# Substitutions in a minibinder against a DUF6968 domain-containing protein from Dyella

The starting design is a 74-residue, three-helix minibinder that lies along a helix of its target, a DUF6968 domain-containing protein from Dyella.

Target: MIPMNPDQIDVVIARRTFQVKGGREAELIIGAPQPFTDGDYFRPFQVTGLGDARVYYAGGVDAYQALILALKKITIHLLTLPEVVNGEVQWLDGSEPNLGLLASP

Starting design: MSKEKEKKIEKLIEKALKAIIKYLDEQFGKPYDKGYTYTYADAVEIAMDRIKELRKNPGSEKLLKKLIKLFKSL

Here is the predicted structure of the unmutated complex.
């Protein structure tokens, strides 16, 4: 069973803060994996301050695969945001390409 | 919006989706299991929803071109 979309992630294992044009901030939050009924795992992540702030999930046969697939899905989730496409979002000082996300070199 | 401008935007939408799917295929690459299948399908849905939102924005042509360029460079 895929978990319902709660308002926030209860158990946070990683965060990253982005600077958004106009002095705003956005935050990527990655949560602990959640097992579901057939033995697969789901890894929740959420972006606040941009987009819809919903909790999204990546699935995998174990918690490791769910993490890897979550990182790949996070890249799509963030790099397709209009603010990111328009160059309005930075991580750190903006020197890292693609917000420092997991992407092809 | 004129018919010619609308047709141009539709072509850009198709190109943007193709670029993103090509990137997803490269990243996921292997035969899918249940977790892969769910994650891949939802990533495609996210991309489609984001392209739909870009179309609604002023300057959608420029944004779609930027999206295509970004994903082709990955």
């Amino acid at each position: 069973m895929i978990p319902m979309n709660p308002d926030q992630i209860d158990v946070v294992i990683a965060r990253r803060t982005f600077q958004v044009k106009g002095g705003r901030e956005a935050e990527l939050i990655i949560g602990a994996p959640q097992p579901f009924t057939d033995g697969d795992y789901f890894r929740p992540f959420q972006v606040t301050g941009l987009g819809d702030a919903r909790v999204y999930y990546a699935g995998g046969v174990d918690a490791y695969q769910a993490l890897i697939l979550a990182l790949k899905k996070i890249t799509i989730h963030l790099l397709t945001l209009p603010e990111v496409v328009n160059g309005e979002v930075q991580w750190l000082d903006g020197s890292e390409p693609n917000l420092g996300l997991l992407a092809s070199p | 919006m004129s018919k010619e401008k609308e047709k141009k935007i539709e072509k850009l939408i198709e190109k943007a989706l193709k670029a993103i799917i090509k990137y997803l295929d490269e990243q996921f690459g292997k035969p899918y299991d249940k977790g892969y299948t769910y994650t891949y399908a939802d990533a495609v849905e996210i991309a489609m929803d984001r392209i739909k939102e870009l179309r609604k924005n002023p300057g959608s042509e420029k944004l779609l071109k930027k999206l295509i360029k970004l994903f082709k460079s990955l």

The binder's first helix rests Y23, L24 and F28 against the stretch from target L69 to I76. In its second helix, T39 hydrogen-bonds to the backbone of target G59, D42 forms a salt bridge with target K73, and R50 hydrogen-bonds to target H77 and T80. The third helix covers target L79, T80 and V85, largely with hydrophobic side chains.

All structures and statements about binding come from computation, not from experiment. Each mutant is compared with the parent sequence, the best design up to that point, and substitutions are always in the binder.

## Y36->D and R50->L

Together, Y36->D and R50->L are predicted to impair binding severely. The mutant has no reliable placement, so its contacts are unknown. In the parent sequence, Y36 packs against target L69 and R50 hydrogen-bonds to target H77 and T80. Leucine cannot make those bonds, although either substitution could be responsible.

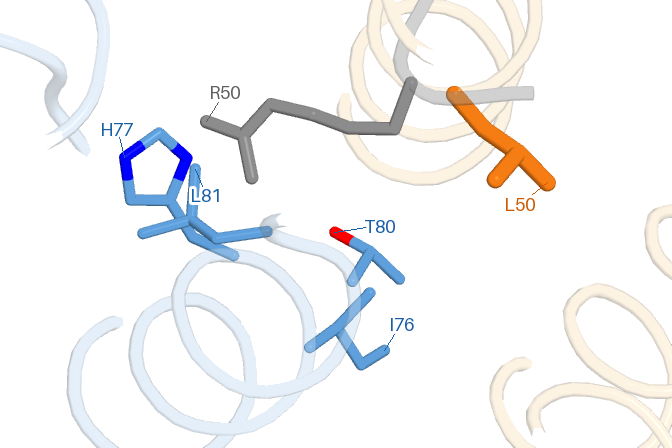
R50->L near target I76, H77, T80 and L81, with the old side chain in gray, the new one in orange and target residues in blue. Only one of the repeated predictions is pictured each time, with dashes for its possible hydrogen bonds; the discussion ignores those that don't recur across predictions.

## E26->R and K66->R

The mutant carrying E26->R and K66->R is predicted to bind about as tightly as the parent sequence. R26 only grazes target P105. R66 keeps the lysine's contact with target V85 and hydrogen-bonds to the backbone of target N86, so one long cation appears to stand in for another. The parent sequence is unchanged.

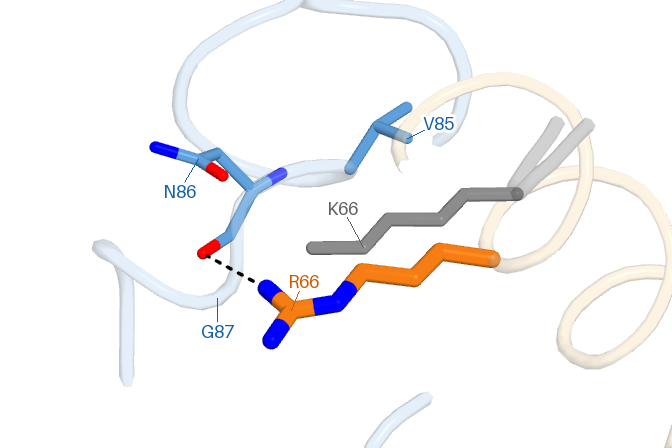
K66->R beside target V85, N86 and G87.

## E26->R and N57->M

Pairing E26->R with N57->M is predicted to improve binding. Position 26 has no persistent target contact before or after. In the loop after the second helix, N57 hardly reaches target P82, whereas M57 lies against it, and binder E53 joins that contact. A flexible, nonpolar side chain plausibly suits the proline ring, though it is not tested alone. Both substitutions are carried forward.

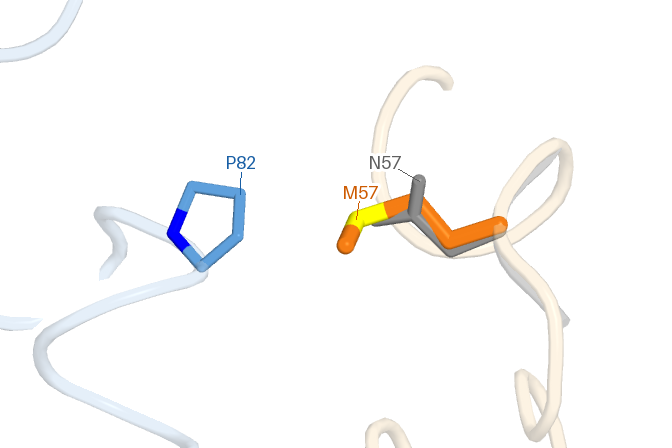
N57->M next to target P82.

## R50->V

R50->V alone is predicted to destabilize the complex greatly. No dependable binding geometry emerges. Valine is short and nonpolar, so it can neither reproduce the arginine's hydrogen bonds to target H77 and T80 nor easily reach target L81. This single substitution points to R50 as an anchor.

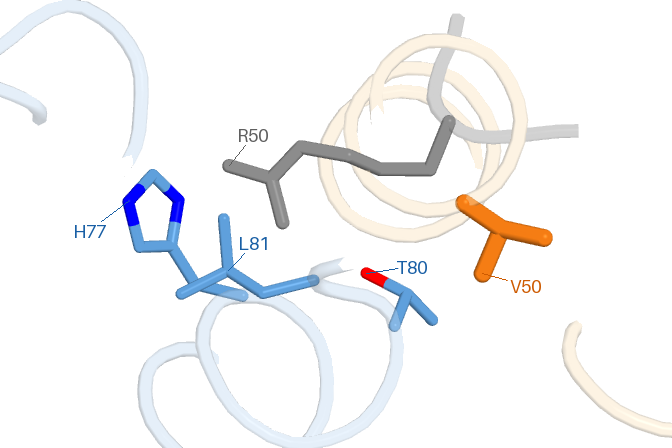
R50->V, laid onto the earlier design's pose, with target H77, T80 and L81.

## Y36->L and K66->V

Y36->L with K66->V leaves predicted binding essentially unchanged. L36 retains the tyrosine's contact with target L69 but not with Q65. V66 still meets target V85 and gives up the hydrogen bond to N86. Both positions seem to tolerate smaller hydrophobic residues, but neither substitution is kept.

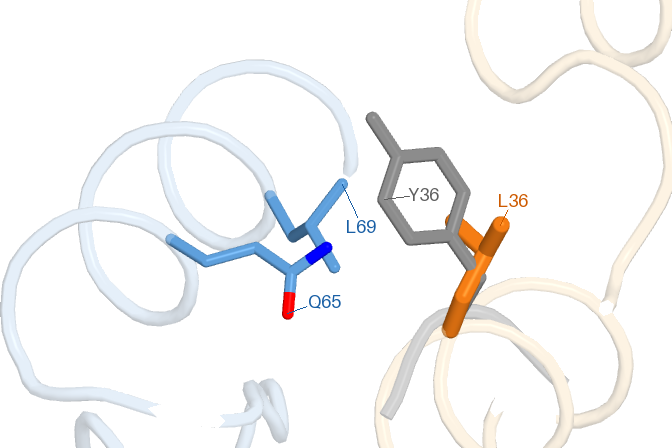
Y36->L beside target Q65 and L69.

## Y23->M and A43->R

With Y23->M and A43->R, the mutant is expected to be a much weaker binder. Its position on the target is unresolved. Y23 normally covers target T75, I76 and A103, while A43 sits just within reach of target K73 and I76. Losing the ring may cost packing, and an arginine may crowd the interface and repel that lysine; the effects cannot be separated.

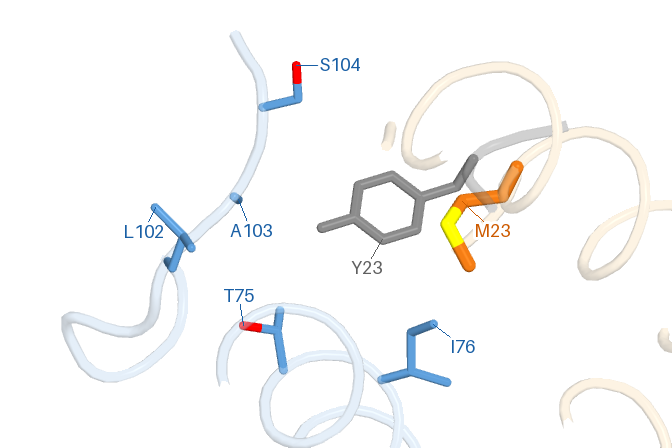
Y23->M among target T75, I76, L102, A103 and S104.

## Q27->D and E53->F

Predicted stability holds steady after Q27->D and E53->F. At position 27, a salt bridge with target K72 replaces packing and a backbone hydrogen bond, contacts that binder Y23 now makes. F53 rests on target P82, as the glutamate does. The contacts appear to be exchanged without net gain, and the parent sequence stays.

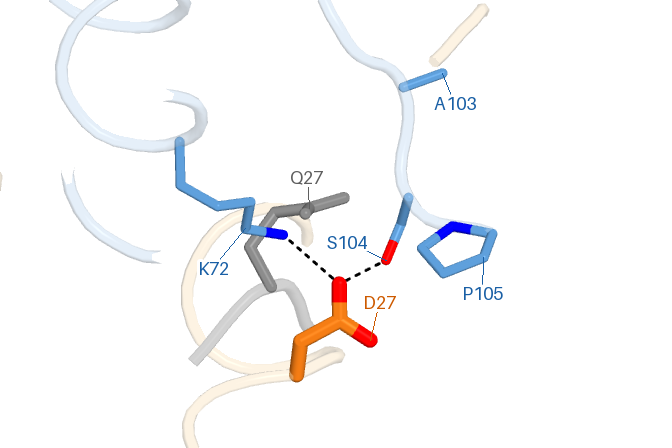
Q27->D near target K72, A103, S104 and P105.

## L54->D and L70->F

Combining L54->D and L70->F is predicted to weaken binding sharply. The mutant cannot be placed with confidence. In the parent sequence, L54 lies on target P82 and L70 on target L79. Aspartate brings charge to a nonpolar contact and phenylalanine adds rigid bulk, either of which could disrupt the fit.

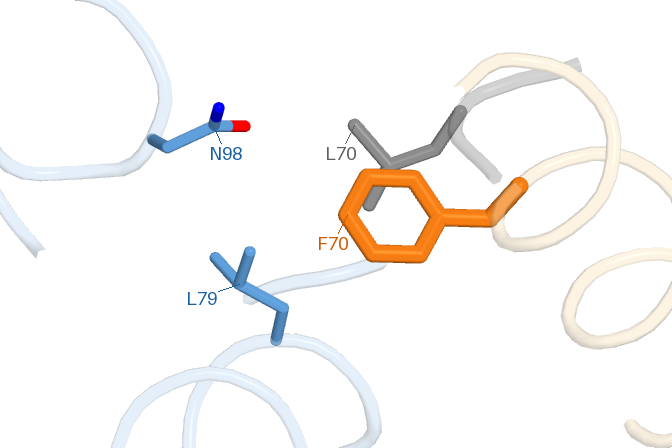
L70->F near target L79 and N98.

## T39->I

The T39->I mutant is predicted to bind far more weakly. Isoleucine keeps the contacts with target A58 and L69 but loses the one with K73, and it has no hydroxyl to bond to the backbone of target G59. The salt bridge between binder K34 and target D38 also disappears. The threonine probably fixes this end of the second helix against the target strand.

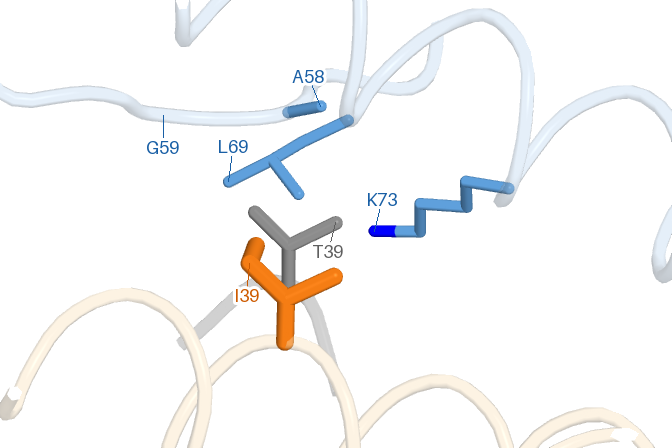
T39->I among target A58, G59, L69 and K73.

## R50->K

R50->K is predicted to impair binding. Lysine preserves the charge and still touches target T80, but the hydrogen bonds to target H77 and T80 and the packing against L81 are lost. The site seems to need arginine's broad guanidinium group, which can donate hydrogen bonds in several directions.

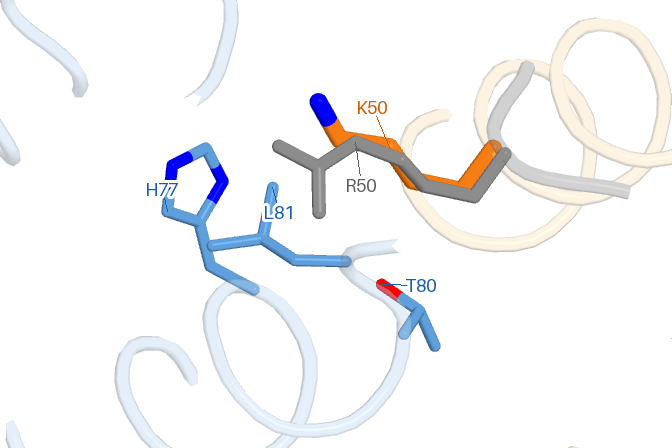
R50->K beside target H77, T80 and L81.

## E53->T and F71->L

Little change in binding is predicted for E53->T with F71->L. T53 scarcely meets target P82, and L71 only brushes target I76 where the phenylalanine spans I76, L79 and T80. New contacts elsewhere, including binder L74 on target L79, may compensate. Neither substitution is retained.

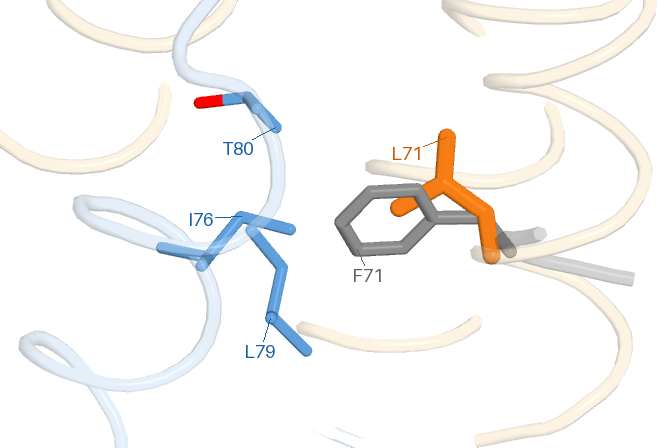
F71->L near target I76, L79 and T80.

## A43->S

A43->S is predicted to stabilize the complex. Serine, like alanine, makes only glancing contact with target K73 and I76, and binder Y36 loses its contact with target Q65. A small polar group may suit the neighborhood of the lysine, but the contacts do not explain the gain. S43 enters the parent sequence.

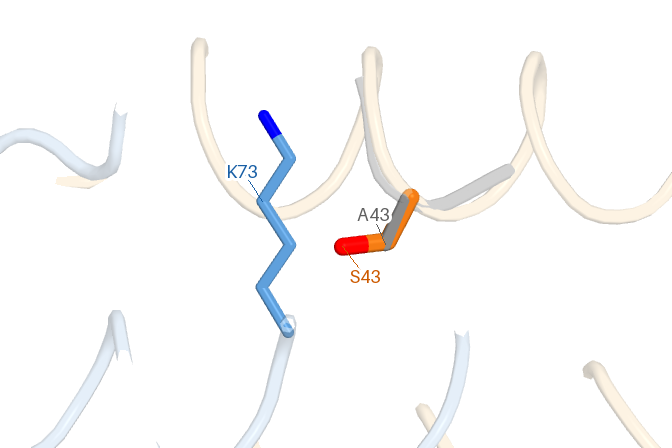
A43->S next to target K73.

## Q27->A and L70->I

The mutant with Q27->A and L70->I is expected to be a stronger binder. A27 keeps both the packing and the backbone hydrogen bond with target K72, so the glutamine side chain appears dispensable. I70 holds target L79 and adds V85, while binder L63 and L74 gain contacts with target V85 and A103, respectively. Closer hydrophobic packing is a plausible cause, though neither substitution is isolated. Both are kept.

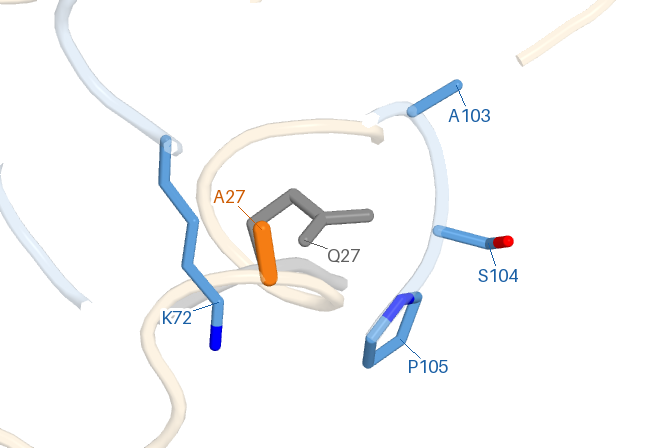
Q27->A near target K72, A103, S104 and P105.

## L17->E, D33->T, Y36->E and K66->R

The set L17->E, D33->T, Y36->E and K66->R is predicted to tighten binding. Position 17 remains clear of the target. T33 keeps the loop's contact with target V61 and removes a negative charge close to target D40. E36 still lies on target L69 and adds a hydrogen bond to Q65. R66 packs against target V85 and N86, with its hydrogen bond now going to the V85 backbone instead of N86.

Reduced repulsion and the new bond to target Q65 may outweigh the loss of the salt bridge between binder K34 and target D38, but the credit cannot be divided. All four are carried forward.

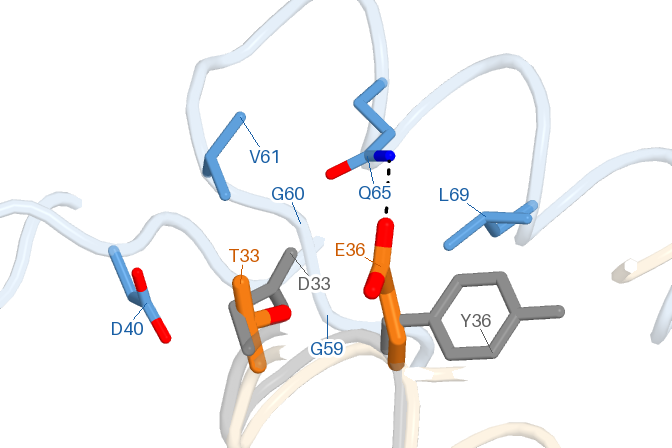
Y36->E and D33->T with target D40, G59, G60, V61, Q65 and L69.

## A47->W and E53->D

A47->W together with E53->D is predicted to destabilize the complex. A47 lightly touches target I76 and T80, whereas W47 presses against I76. The shorter D53 no longer reaches target P82. Crowding by the indole ring or the lost proline contact could outweigh the added packing.

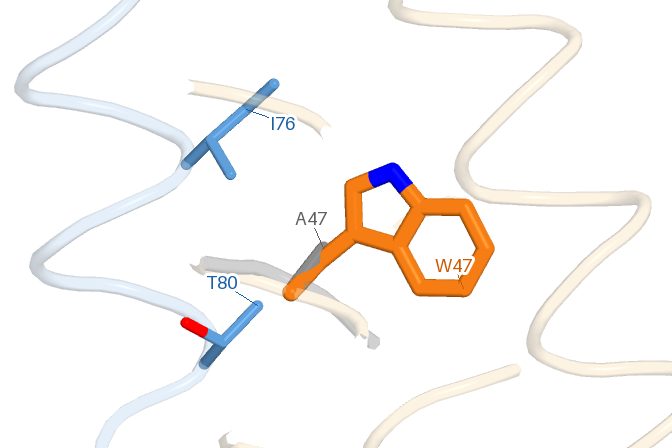
A47->W beside target I76 and T80.

## E36->K, Y38->F, R50->K and M57->E

The mutant bearing E36->K, Y38->F, R50->K and M57->E is predicted to bind more weakly. K36 loses the hydrogen bond to target Q65, F38 keeps target Y57 but not I2 or F42, and E57 pulls back from target P82. K50 again forfeits the hydrogen bonds to target H77 and T80. That substitution is unfavorable alone and probably contributes here.

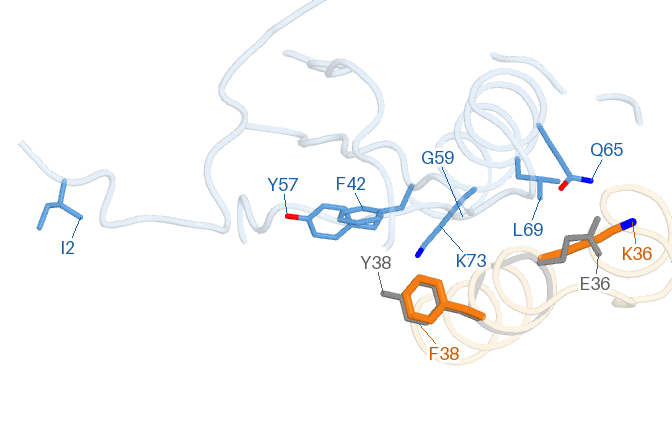
Y38->F and E36->K with target I2, F42, Y57, Q65, L69 and K73.

## K5->E and Y38->E

K5->E with Y38->E has no appreciable effect on predicted binding. Position 5 makes no lasting target contact, and E38 gives up the tyrosine's packing against target I2, F42 and Y57. That packing may contribute little, or be offset by new contacts such as a hydrogen bond from binder T33 to target Q65. The parent sequence stands.

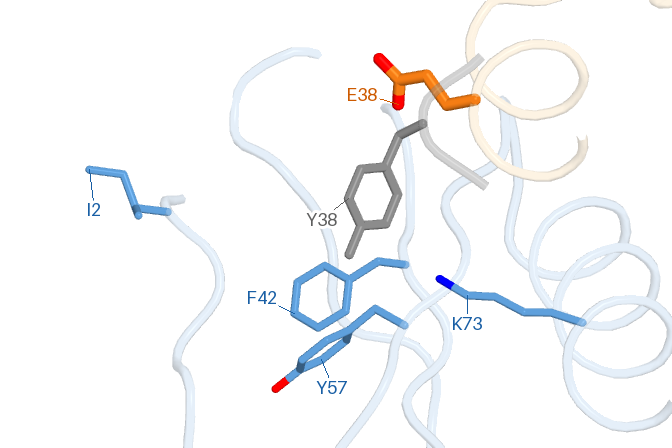
Y38->E near target I2, F42, Y57 and K73.

## R50->H and L74->F

Introducing R50->H and L74->F is predicted to impair binding greatly. H50 packs against target T80 and L81 but makes none of the arginine's hydrogen bonds. The terminal F74 keeps target L79 and trades A103 for N98, while distant binder E36 loses its bond to target Q65. The outcome fits the other replacements of R50, although F74 may share responsibility.

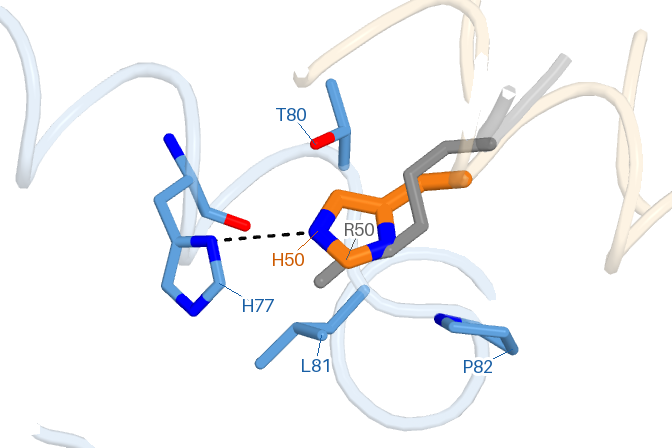
R50->H beside target H77, T80, L81 and P82.

## Y38->F and S43->Q

Y38->F combined with S43->Q is expected to give a far weaker binder. F38 loses contact with target I2, F42 and Y57, and Q43 packs against target K73 and I76, which serine only skims. Because the glutamate mutant tolerates losing the same packing at position 38, crowding at position 43 is the likelier explanation, though it is not tested alone.

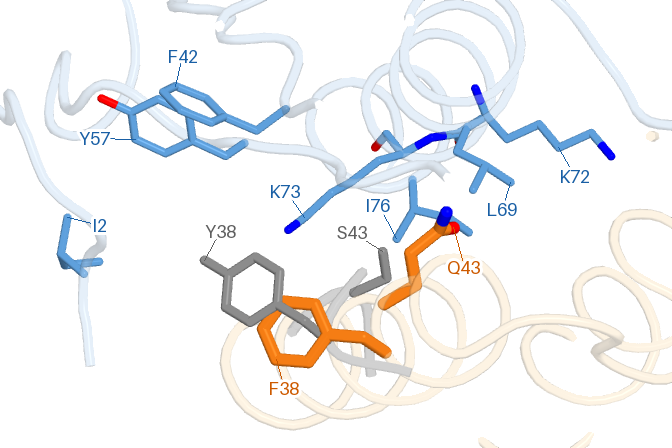
Y38->F and S43->Q with target I2, F42, Y57, K73 and I76.

## The final design

The best design carries L17->E, E26->R, Q27->A, D33->T, Y36->E, A43->S, N57->M, K66->R and L70->I. It is predicted to bind much more tightly than the starting design, and its interface is modelled with confidence.

Final design: MSKEKEKKIEKLIEKAEKAIIKYLDRAFGKPYTKGETYTYADSVEIAMDRIKELRKMPGSEKLLKRLIKIFKSL

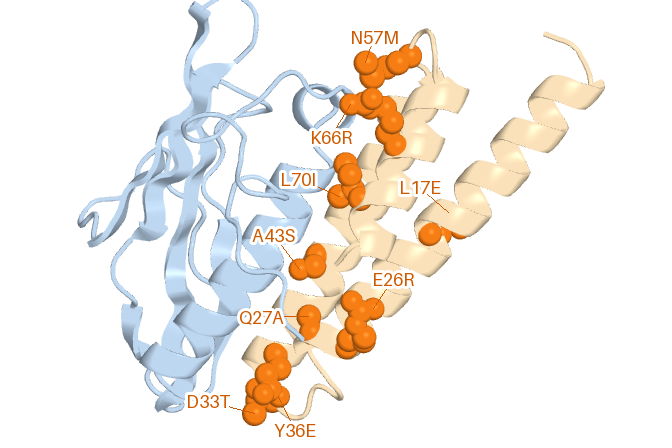
The final complex, with the target in pale blue, the binder in pale orange and side chains that differ from the start as orange spheres.

## What the predictions favor

The predictions favor two polar anchors on the binder's second helix: arginine at 50, bonding to target H77 and T80, and threonine at 39, bonding to the backbone of target G59. Every mutant that replaces either is predicted to bind more weakly. Between them, position 43 does best with serine, and mutants with large residues at 43 or 47 fare poorly, though always alongside another substitution. The salt bridge from binder D42 to target K73 persists but is untested.

Around these anchors, the favored design is largely hydrophobic: binder Y23 and L24 on target I76, L54 and M57 on target P82, and L67 and I70 on target V85. At the other end, it has a neutral residue at 33 near target D40 and a hydrogen-bonding glutamate at 36 near target Q65. Support for these choices is less direct, since none is tested singly. Positions 27, 38, 53, 66 and 71 accept some variation.

The predictions argue most clearly against removing the anchors' hydrogen bonds, and more tentatively against adding bulk beside target I76 or placing a negative charge at position 54.